# Antibody Fv variants against acyl carrier protein

The target is acyl carrier protein: MSDIADKVKKIVVEHLGVDESKVTPDASFIDDLGADSLDTVELVMAFEEAFSVEIPEDAAEKIATVKDAIDYIEKQKAA

The starting Fv, numbered sequentially along each chain: VH: QVQLVQSGAEVKKPGASVKVSCKAFGYNFDKSYIHWVRQAPGQGLEWVGWIRPHKGKTNYAQKFQGRVTMTRDTSISTAYMELSRLRSDDTAVYYCARAFISRRRLDIWGQGTMVTVSS VL: DIQMTQSPSSVSASVGDRVTIACRASESVLNFLNWYQQRPGKAPQLLIYAASKLQSGVPSRFSGSGSGTDFTLTINSLQPEDFATYYCQQGLSSTSTFGGGTKLEIK

Co-folded model of the target and the binder:
């Protein structure tokens, strides 16, 4: 249970306008939450801003699920 | 020189519709949002909605659902807002504003279009 | 929708004064809070984004602080050109909302 996970969930819920119950760790931004390619760019930028981390394009391409985002941010903060 | 240039002032009767245009210059129109924000005389800013030019996705404030339509023509980098069934309390300056890449902040604003609704 | 409440609704101050303007959100907006300046007869202009970051070209006498629900705009050493109305806006939700505005009058 991490503060990062809670903030990621809040950003996703508010950005995509989806029901909080649908934002599970395994949820895919595109397939499960209805994001398009520009939505995913915006989410990545929102994560960078909210957590003061860098998410270069090649890393962003590997962020497909809510868990992927959480894991990446946690890894960046631990490094 | 990034800028947004809006169409001129409009005077309309109650029950009519108005369509305001917003032409973008100096940036990639498809990679930004266009927001519409209105301001009645002596009042604060009221968000109307946004359009994302890429695929034309829109999001409207609940107050305007069913009366507002936002469209765009990407070939001329122009966004449009149409408001139907006009009432006197729709009298306001209507602004378009850019949120470049992200819908979070409105960094470039058009000059505003005064819409007056009177009988 | 996330409601944004500004206080005070108006303030009168002298050149050189320090002025603070408050903005409160009805629920957390994290750091996604923007400030705009609107001079009479002009379109609004972005001053501050992400609660505390100055937009390019904005004088350093402007600063923003806060996170979550409570935010402050501060103007140090007020200048005559700062006579304007100031609005906060949350940028977290897909349905954006503005505060009611704070009118700053120079004595």
């Amino acid at each position: 249970m991490s503060d990062i996970a809670d903030k990621v969930k809040k950003i996703v819920v508010e950005h995509l306008g989806v029901d909080e119950s649908k934002v599970t760790p395994d949820a895919s931004f595109i397939d499960d939450l209805g994001a398009d390619s520009l939505d995913t760019v915006e989410l990545v930028m929102a994560f960078e801003e909210a957590f003061s981390v860098e998410i270069p394009e090649d890393a962003a391409e590997k962020i497909a699920t809510v868990k992927d985002a959480i894991d990446y941010i946690e890894k960046q903060k631990a490094a | 020189q990034v800028q947004l240039v809006q169409s001129g002032a409009e005077v309309k009767k109650p029950g009519a519709s108005v369509k305001v245009s917003c032409k973008a210059f100096g940036y990639n129109f498809d990679k930004s949002y266009i927001h519409w924000v209105r301001q009645a005389p002596g009042q604060g800013l009221e968000w109307v909605g946004w359009i994302r030019p890429h695929k034309g996705k829109t999001n409207y404030a609940q107050k305007f659902q069913g009366r507002v339509t936002m469209t765009r023509d990407t070939s001329i980098s122009t966004a449009y807002m149409e408001l139907s069934r006009l009432r006197s309390d729709d009298t306001a300056v209507y602004y378009c504003a850019r949120a470049f890449i992200s819908r979070r902040r409105l960094d470039i604003w058009g000059q505003g279009t005064m819409v007056t609704v009177s009988s | 929708d996330i409601q944004m409440t500004q206080s005070p609704s108006s303030v009168s101050a002298s050149v050189g004064d320090r002025v603070t303007i408050a903005c409160r959100a009805s629920e957390s907006v994290l750091n996604f809070l923007n400030w705009y300046q609107q001079r009479p007869g002009k379109a609004p202009q972005l001053l501050i984004y992400a609660a505390s970051k100055l937009q390019s070209g904005v004088p350093s006498r402007f600063s923003g602080s806060g996170s979550g629900t409570d935010f402050t705009l501060t103007i140090n050493s007020l200048q005559p050109e700062d006579f304007a109305t100031y609005y906060c806006q949350q940028g977290l939700s897909s349905t954006s909302t503005f505060g009611g505005g704070t009118k700053l009058e120079i004595k």

All structures and effects on binding are computed rather than measured, and reflect how a predictive model judges the interface.

1. Given VL p.Glu27Trp, the model expects greatly diminished binding compared with the starting design, which serves as the current lead. In CDR-L1, Glu27 forms a salt bridge with target Lys10, despite lying near the like-charged target Glu14. Tryptophan finds no lasting contact, and the Fv adopts a different pose. The charge pair probably helps orient the binder, and the mutation is dropped.

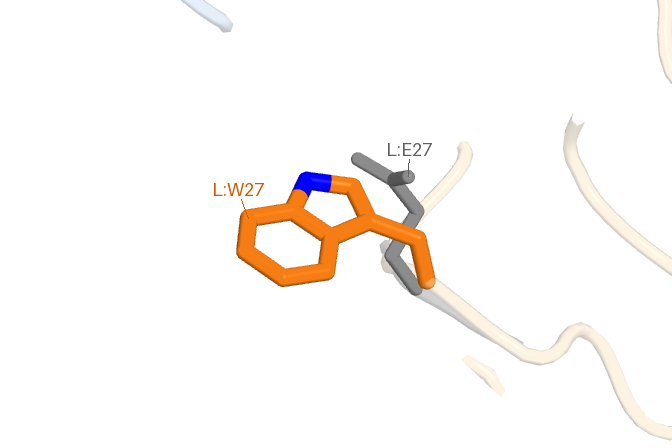
VL p.Glu27Trp, with the old binder laid onto the new pose, the old side chain gray and the new orange; target residues, blue in other close-ups, are too distant to be drawn. Each close-up shows one of several predicted models, with close polar atoms joined by dashes; the text follows the consensus of the predictions, so the two can differ.

2. The binder is changed by VL p.Phe32Met, and predicted binding is impaired. The CDR-L1 phenylalanine rests against target Ile11, Ala46, Glu49 and Ala50, whereas methionine reaches only Ala46. A broad, rigid ring seems to cover this helical surface better than a flexible chain. The current lead stands.

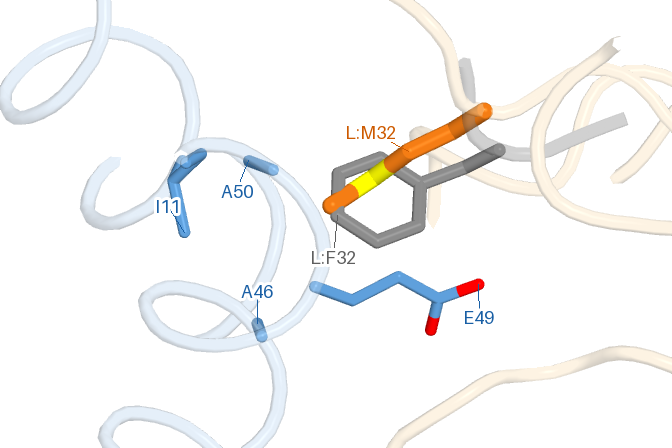
VL p.Phe32Met with target Ile11, Ala46, Glu49 and Ala50.

3. The computed consequence of VH p.Ile101Val, VH p.Arg103Tyr and VL p.Leu92Gly is severely weakened binding. In the current lead, VH Ile101 touches target Met45, and VH Arg103 lies against target His15 and hydrogen-bonds to its backbone. VL Leu92, in CDR-L3, nestles among target Lys10, Ile11 and Glu14. The candidate cannot be placed reliably and is discarded. Lost nonpolar bulk may matter, but no single mutation can be blamed.

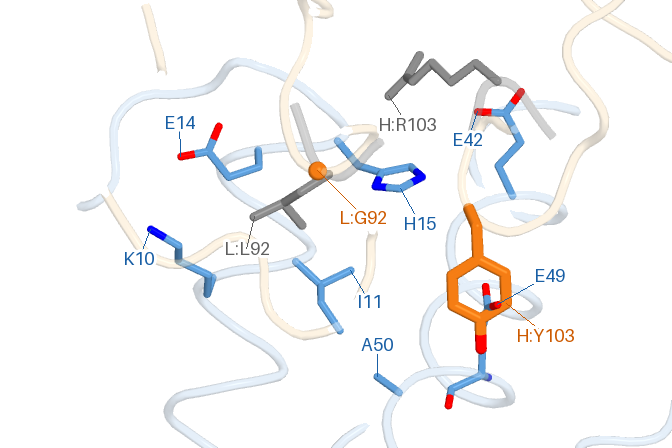
VL p.Leu92Gly and VH p.Arg103Tyr laid onto the earlier pose, with target residues including Lys10, Ile11, Glu14 and His15.

4. With VH p.Arg103Tyr alone, binding is expected to be essentially unaltered. This CDR-H3 position trades its contacts with target His15 for packing against target Glu49. Its neighbours appear to compensate, as VH Arg104 hydrogen-bonds to the His15 backbone and VH Ser102 to Glu49, although VL Phe32 loses touch with target Ile11. The mutation is not adopted, but its tolerance suggests that candidate 3 suffers from its other mutations or their combination.

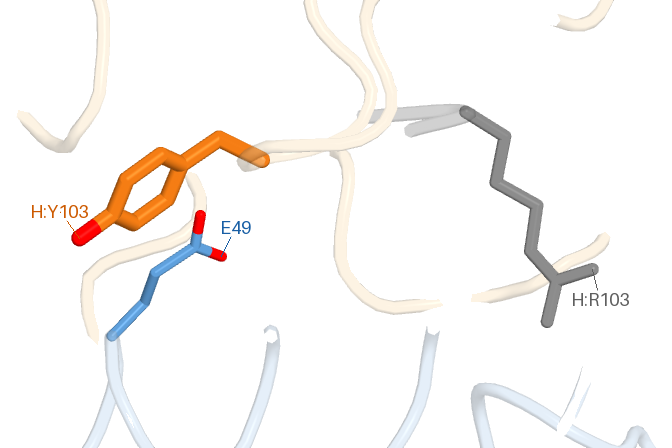
VH p.Arg103Tyr with target Glu49, the old binder laid onto the new pose.

5. The next candidate carries VL p.Ser93Leu, and a large impairment of modelled binding follows. In CDR-L3, Ser93 hydrogen-bonds to target Glu14. Leucine is bulkier and has no hydroxyl to offer the carboxylate, which may be why no dependable pose emerges. Serine stays.

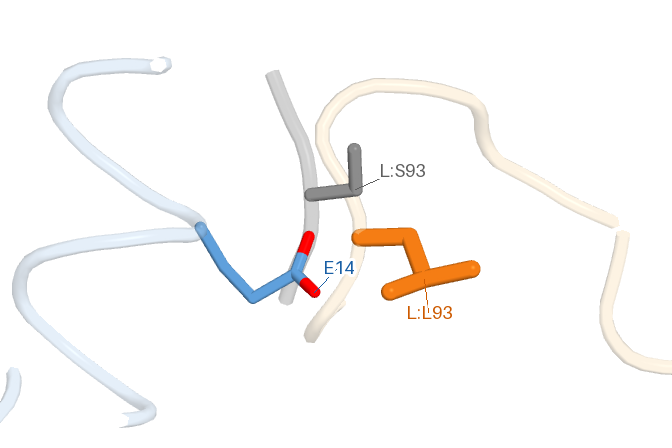
VL p.Ser93Leu with target Glu14.

6. The predicted result of VH p.His54Trp, VH p.Arg103Lys and VL p.Asn31Tyr is weakened binding. In CDR-H2, Trp54 keeps the histidine's contact with target Leu38 and adds target Asp36. VH Lys103 leaves target His15 for a salt bridge with target Glu49, while VH Arg104 gains one with target Glu42. VL position 31 only grazes the target with either side chain. These contacts do not explain the decline, and the current lead is retained.

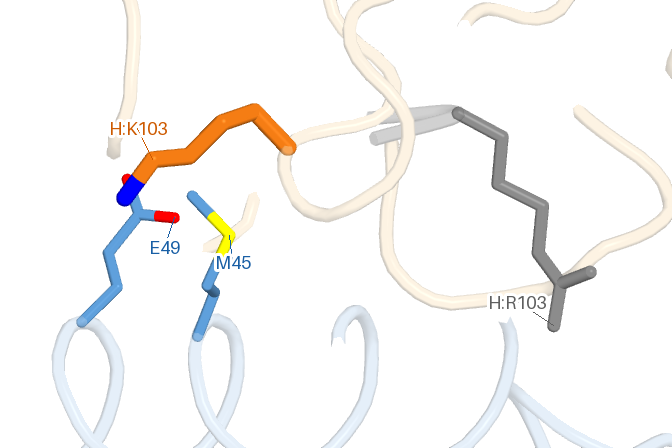
VH p.Arg103Lys with target Met45 and Glu49, the old binder laid onto the new pose.

7. Given VH p.Ser102Gly, the model expects improved binding. The CDR-H3 serine merely brushes target Glu42 and Met45, but glycine hydrogen-bonds to Glu42 through its backbone. Having no side chain may let the loop bend toward the carboxylate. Although VL Ser28 loses its backbone hydrogen bond to target Lys10, this candidate becomes the current lead.

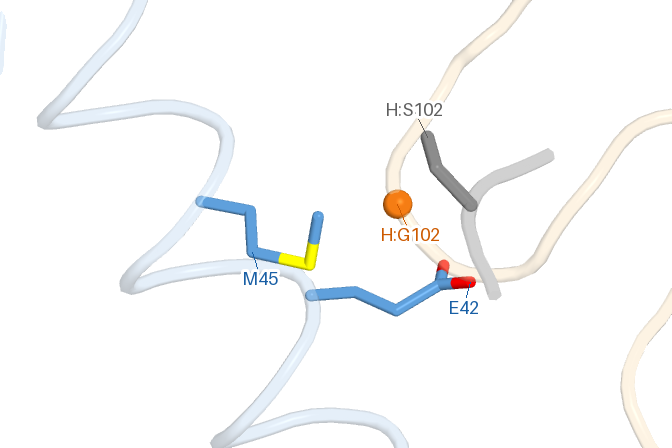
VH p.Ser102Gly with target Glu42 and Met45.

8. The binder is changed by VL p.Ala50Arg, and predicted binding falls sharply. In CDR-L2, arginine keeps the alanine's packing against target Glu49 and adds a salt bridge to it. Elsewhere, VH Arg104 exchanges a hydrogen bond to target His15 for a salt bridge with target Glu42, and VH Ile101 loses contact with Glu42. The contacts do not clearly account for so large a loss, though the added bulk may disturb the fit. Alanine is kept.

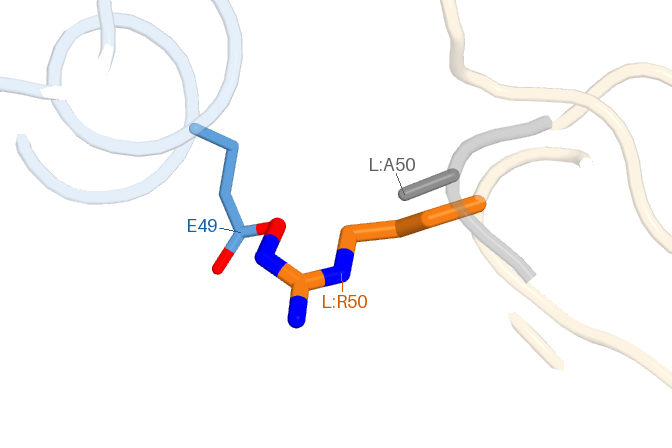
VL p.Ala50Arg with target Glu49.

9. The expected consequence of VH p.Tyr33Phe, VL p.Leu30Tyr and VL p.Phe32Tyr is much weaker binding. In the current lead, VH Tyr33 of CDR-H1 touches and hydrogen-bonds to target Glu42. VL Leu30 meets target Lys7 and Ile11, beside the patch covered by VL Phe32. The mutations remove a hydroxyl from a polar contact and add hydroxyls at largely nonpolar ones, and either could be costly. The model settles on no trustworthy pose, and the set is dropped.

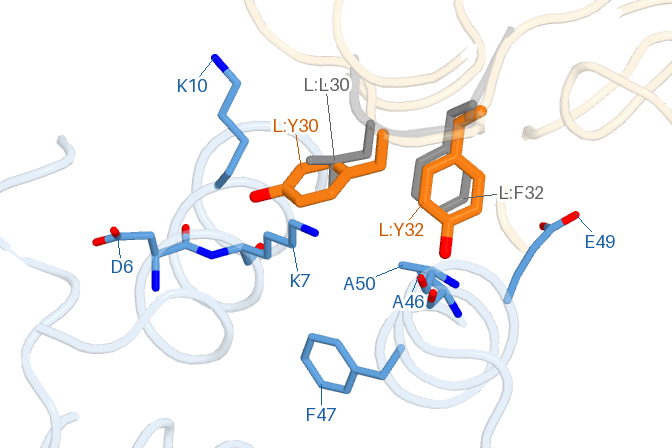
VL p.Phe32Tyr and VL p.Leu30Tyr laid onto the earlier pose, with target residues including Lys7, Lys10, Ala46 and Ala50.

10. With VH p.Arg105Leu, VL p.Leu30Phe and VL p.Phe32Tyr, the model anticipates greatly diminished binding. VH Arg105, in CDR-H3, forms a salt bridge with target Glu49, whereas leucine holds no stable contact. The pose shifts and CDR-L1 leaves the patch around target Ile11: VL Phe30 meets target Glu48, Ser52, Val53 and Glu54, and VL Tyr32 hydrogen-bonds to Glu48. These contacts apparently fail to replace the old ones, though the mutations' effects cannot be separated. None is kept.

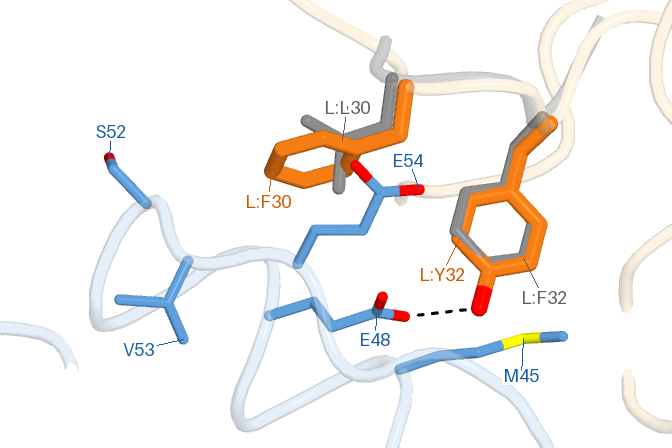
VL p.Phe32Tyr and VL p.Leu30Phe with target Met45, Glu48, Ser52, Val53 and Glu54, the old binder laid onto the new pose.

11. The binder receives VL p.Leu30Ile, and computed binding is enhanced. Isoleucine preserves the leucine's contacts with target Lys7 and Ile11 and also reaches target Lys10. Farther away, VH Arg52 gains a salt bridge with target Glu42. Leucine and isoleucine are the same size, so the branching probably improves the fit against this helix, where lysine stems offer nonpolar surface. This candidate becomes the current lead.

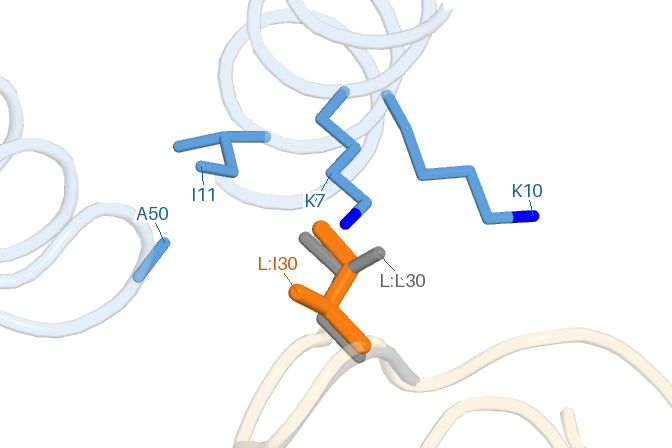
VL p.Leu30Ile with target Lys7, Lys10, Ile11 and Ala50.

12. The modelled consequence of VL p.Ile30Val is greatly weakened binding. Valine still touches target Lys7 and Lys10 but, being a carbon smaller, misses target Ile11. Both leucine and isoleucine reach that residue, which suggests that length matters here as well as branching. Isoleucine stays.

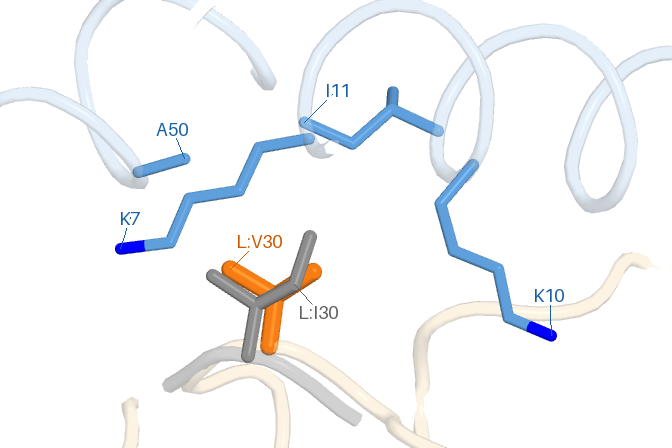
VL p.Ile30Val with target Lys7, Lys10, Ile11 and Ala50.

13. Given VH p.Tyr33Arg, VL p.Ser28Met and VL p.Tyr49Lys, binding is expected to improve. VH Arg33 replaces the tyrosine's hydrogen bond and packing at target Glu42 with a salt bridge. VL Met28 lies along target Lys7 and Lys10, where serine only skims Lys10. In the VL framework, Tyr49 scarcely reaches target Glu49, and lysine has no consistent partner. CDR-H3 also changes its contacts: VH Arg103 gains a salt bridge and packing with target Glu49 and a hydrogen bond to the backbone of target Met45. VH Ile101 and Gly102 release Glu42, and VH Arg104 loses a hydrogen bond to target His15. Better charge matching and added packing may both contribute, but neither is isolated. All three mutations enter the current lead.

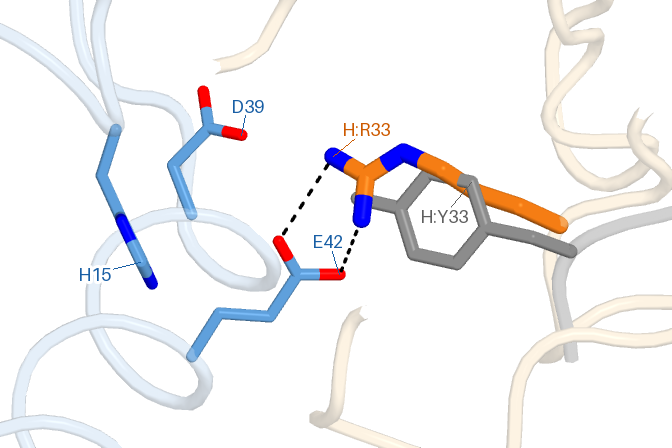
VH p.Tyr33Arg with target His15, Asp39 and Glu42.

14. The binder is changed by VH p.Arg104Gln, VL p.Ile30Trp and VL p.Leu92Asn, and severe impairment of predicted binding follows. In the current lead, VH Arg104 engages target His15 and forms a salt bridge with target Glu42, while VL Ile30 and Leu92 both press against target Ile11. Glutamine removes a charge, tryptophan adds bulk and asparagine makes a nonpolar side chain polar. Without a reliable pose, the cause stays unresolved, and the candidate is discarded.

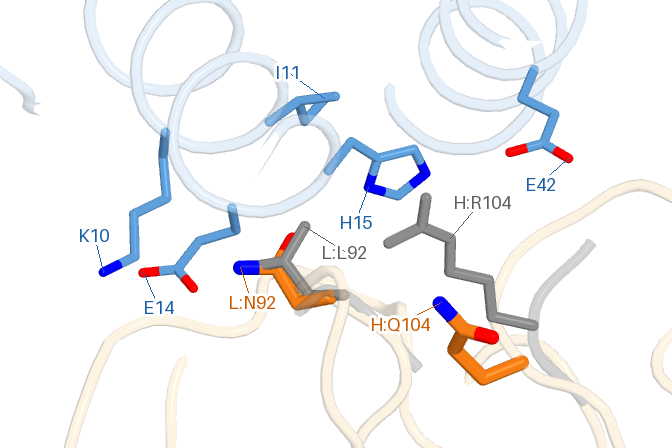
VL p.Leu92Asn and VH p.Arg104Gln laid onto the earlier pose, with target Lys10, Ile11, Glu14, His15 and Glu42.

15. The computed result of VH p.Arg52Asn is weakened binding. The CDR-H2 arginine forms salt bridges with target Asp36, Asp39 and Glu42, whereas asparagine retains only its packing against target Leu38. VH Arg33 picks up Asp39 and Leu38, while VH His54 loses Leu38. This adjustment seems not to make up for the missing positive charge, so arginine is kept.

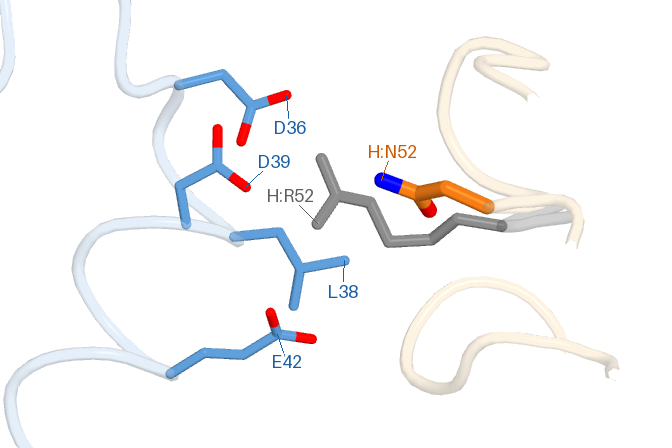
VH p.Arg52Asn with target Asp36, Leu38, Asp39 and Glu42.

The best design overall is candidate 13, which has a confidently modelled interface and is predicted to bind far better than the start. It carries VH p.Tyr33Arg and p.Ser102Gly with VL p.Ser28Met, p.Leu30Ile and p.Tyr49Lys.

Its sequence is: VH: QVQLVQSGAEVKKPGASVKVSCKAFGYNFDKSRIHWVRQAPGQGLEWVGWIRPHKGKTNYAQKFQGRVTMTRDTSISTAYMELSRLRSDDTAVYYCARAFIGRRRLDIWGQGTMVTVSS VL: DIQMTQSPSSVSASVGDRVTIACRASEMVINFLNWYQQRPGKAPQLLIKAASKLQSGVPSRFSGSGSGTDFTLTINSLQPEDFATYYCQQGLSSTSTFGGGTKLEIK

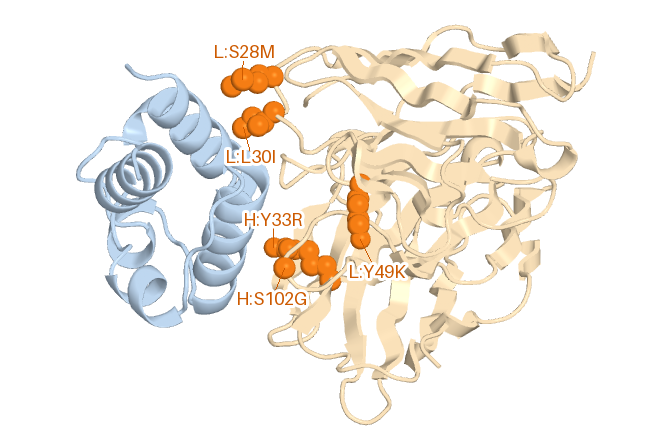
The final complex, with the target pale blue, the binder pale orange and side chains that differ from the start as orange spheres.

Against this target, the predictions favor positive charge on VH facing the acidic surface. VH Arg33, Arg52, Lys57 and Arg104 serve the cluster of target Asp36, Asp39 and Glu42, while VH Arg103 and Arg105 pair with target Glu49. Glycine is preferred to serine at VH 102, and VH 103 tolerates tyrosine, at least in the starting design.

On VL, they favor well-fitted nonpolar side chains over target Lys7, Lys10, Ile11, Ala46 and Ala50: isoleucine at 30 and phenylalanine at 32, with Met28 and Leu92 supported only by combined mutations. They also favor an acid at VL 27 for target Lys10 and a small hydrogen-bond donor at VL 93 for target Glu14. They disfavor shortening VL 30, removing the ring at VL 32, neutralizing VH 52, and placing bulky residues at VL 27, 50 or 93, even when, as at VL 50, the change adds a salt bridge.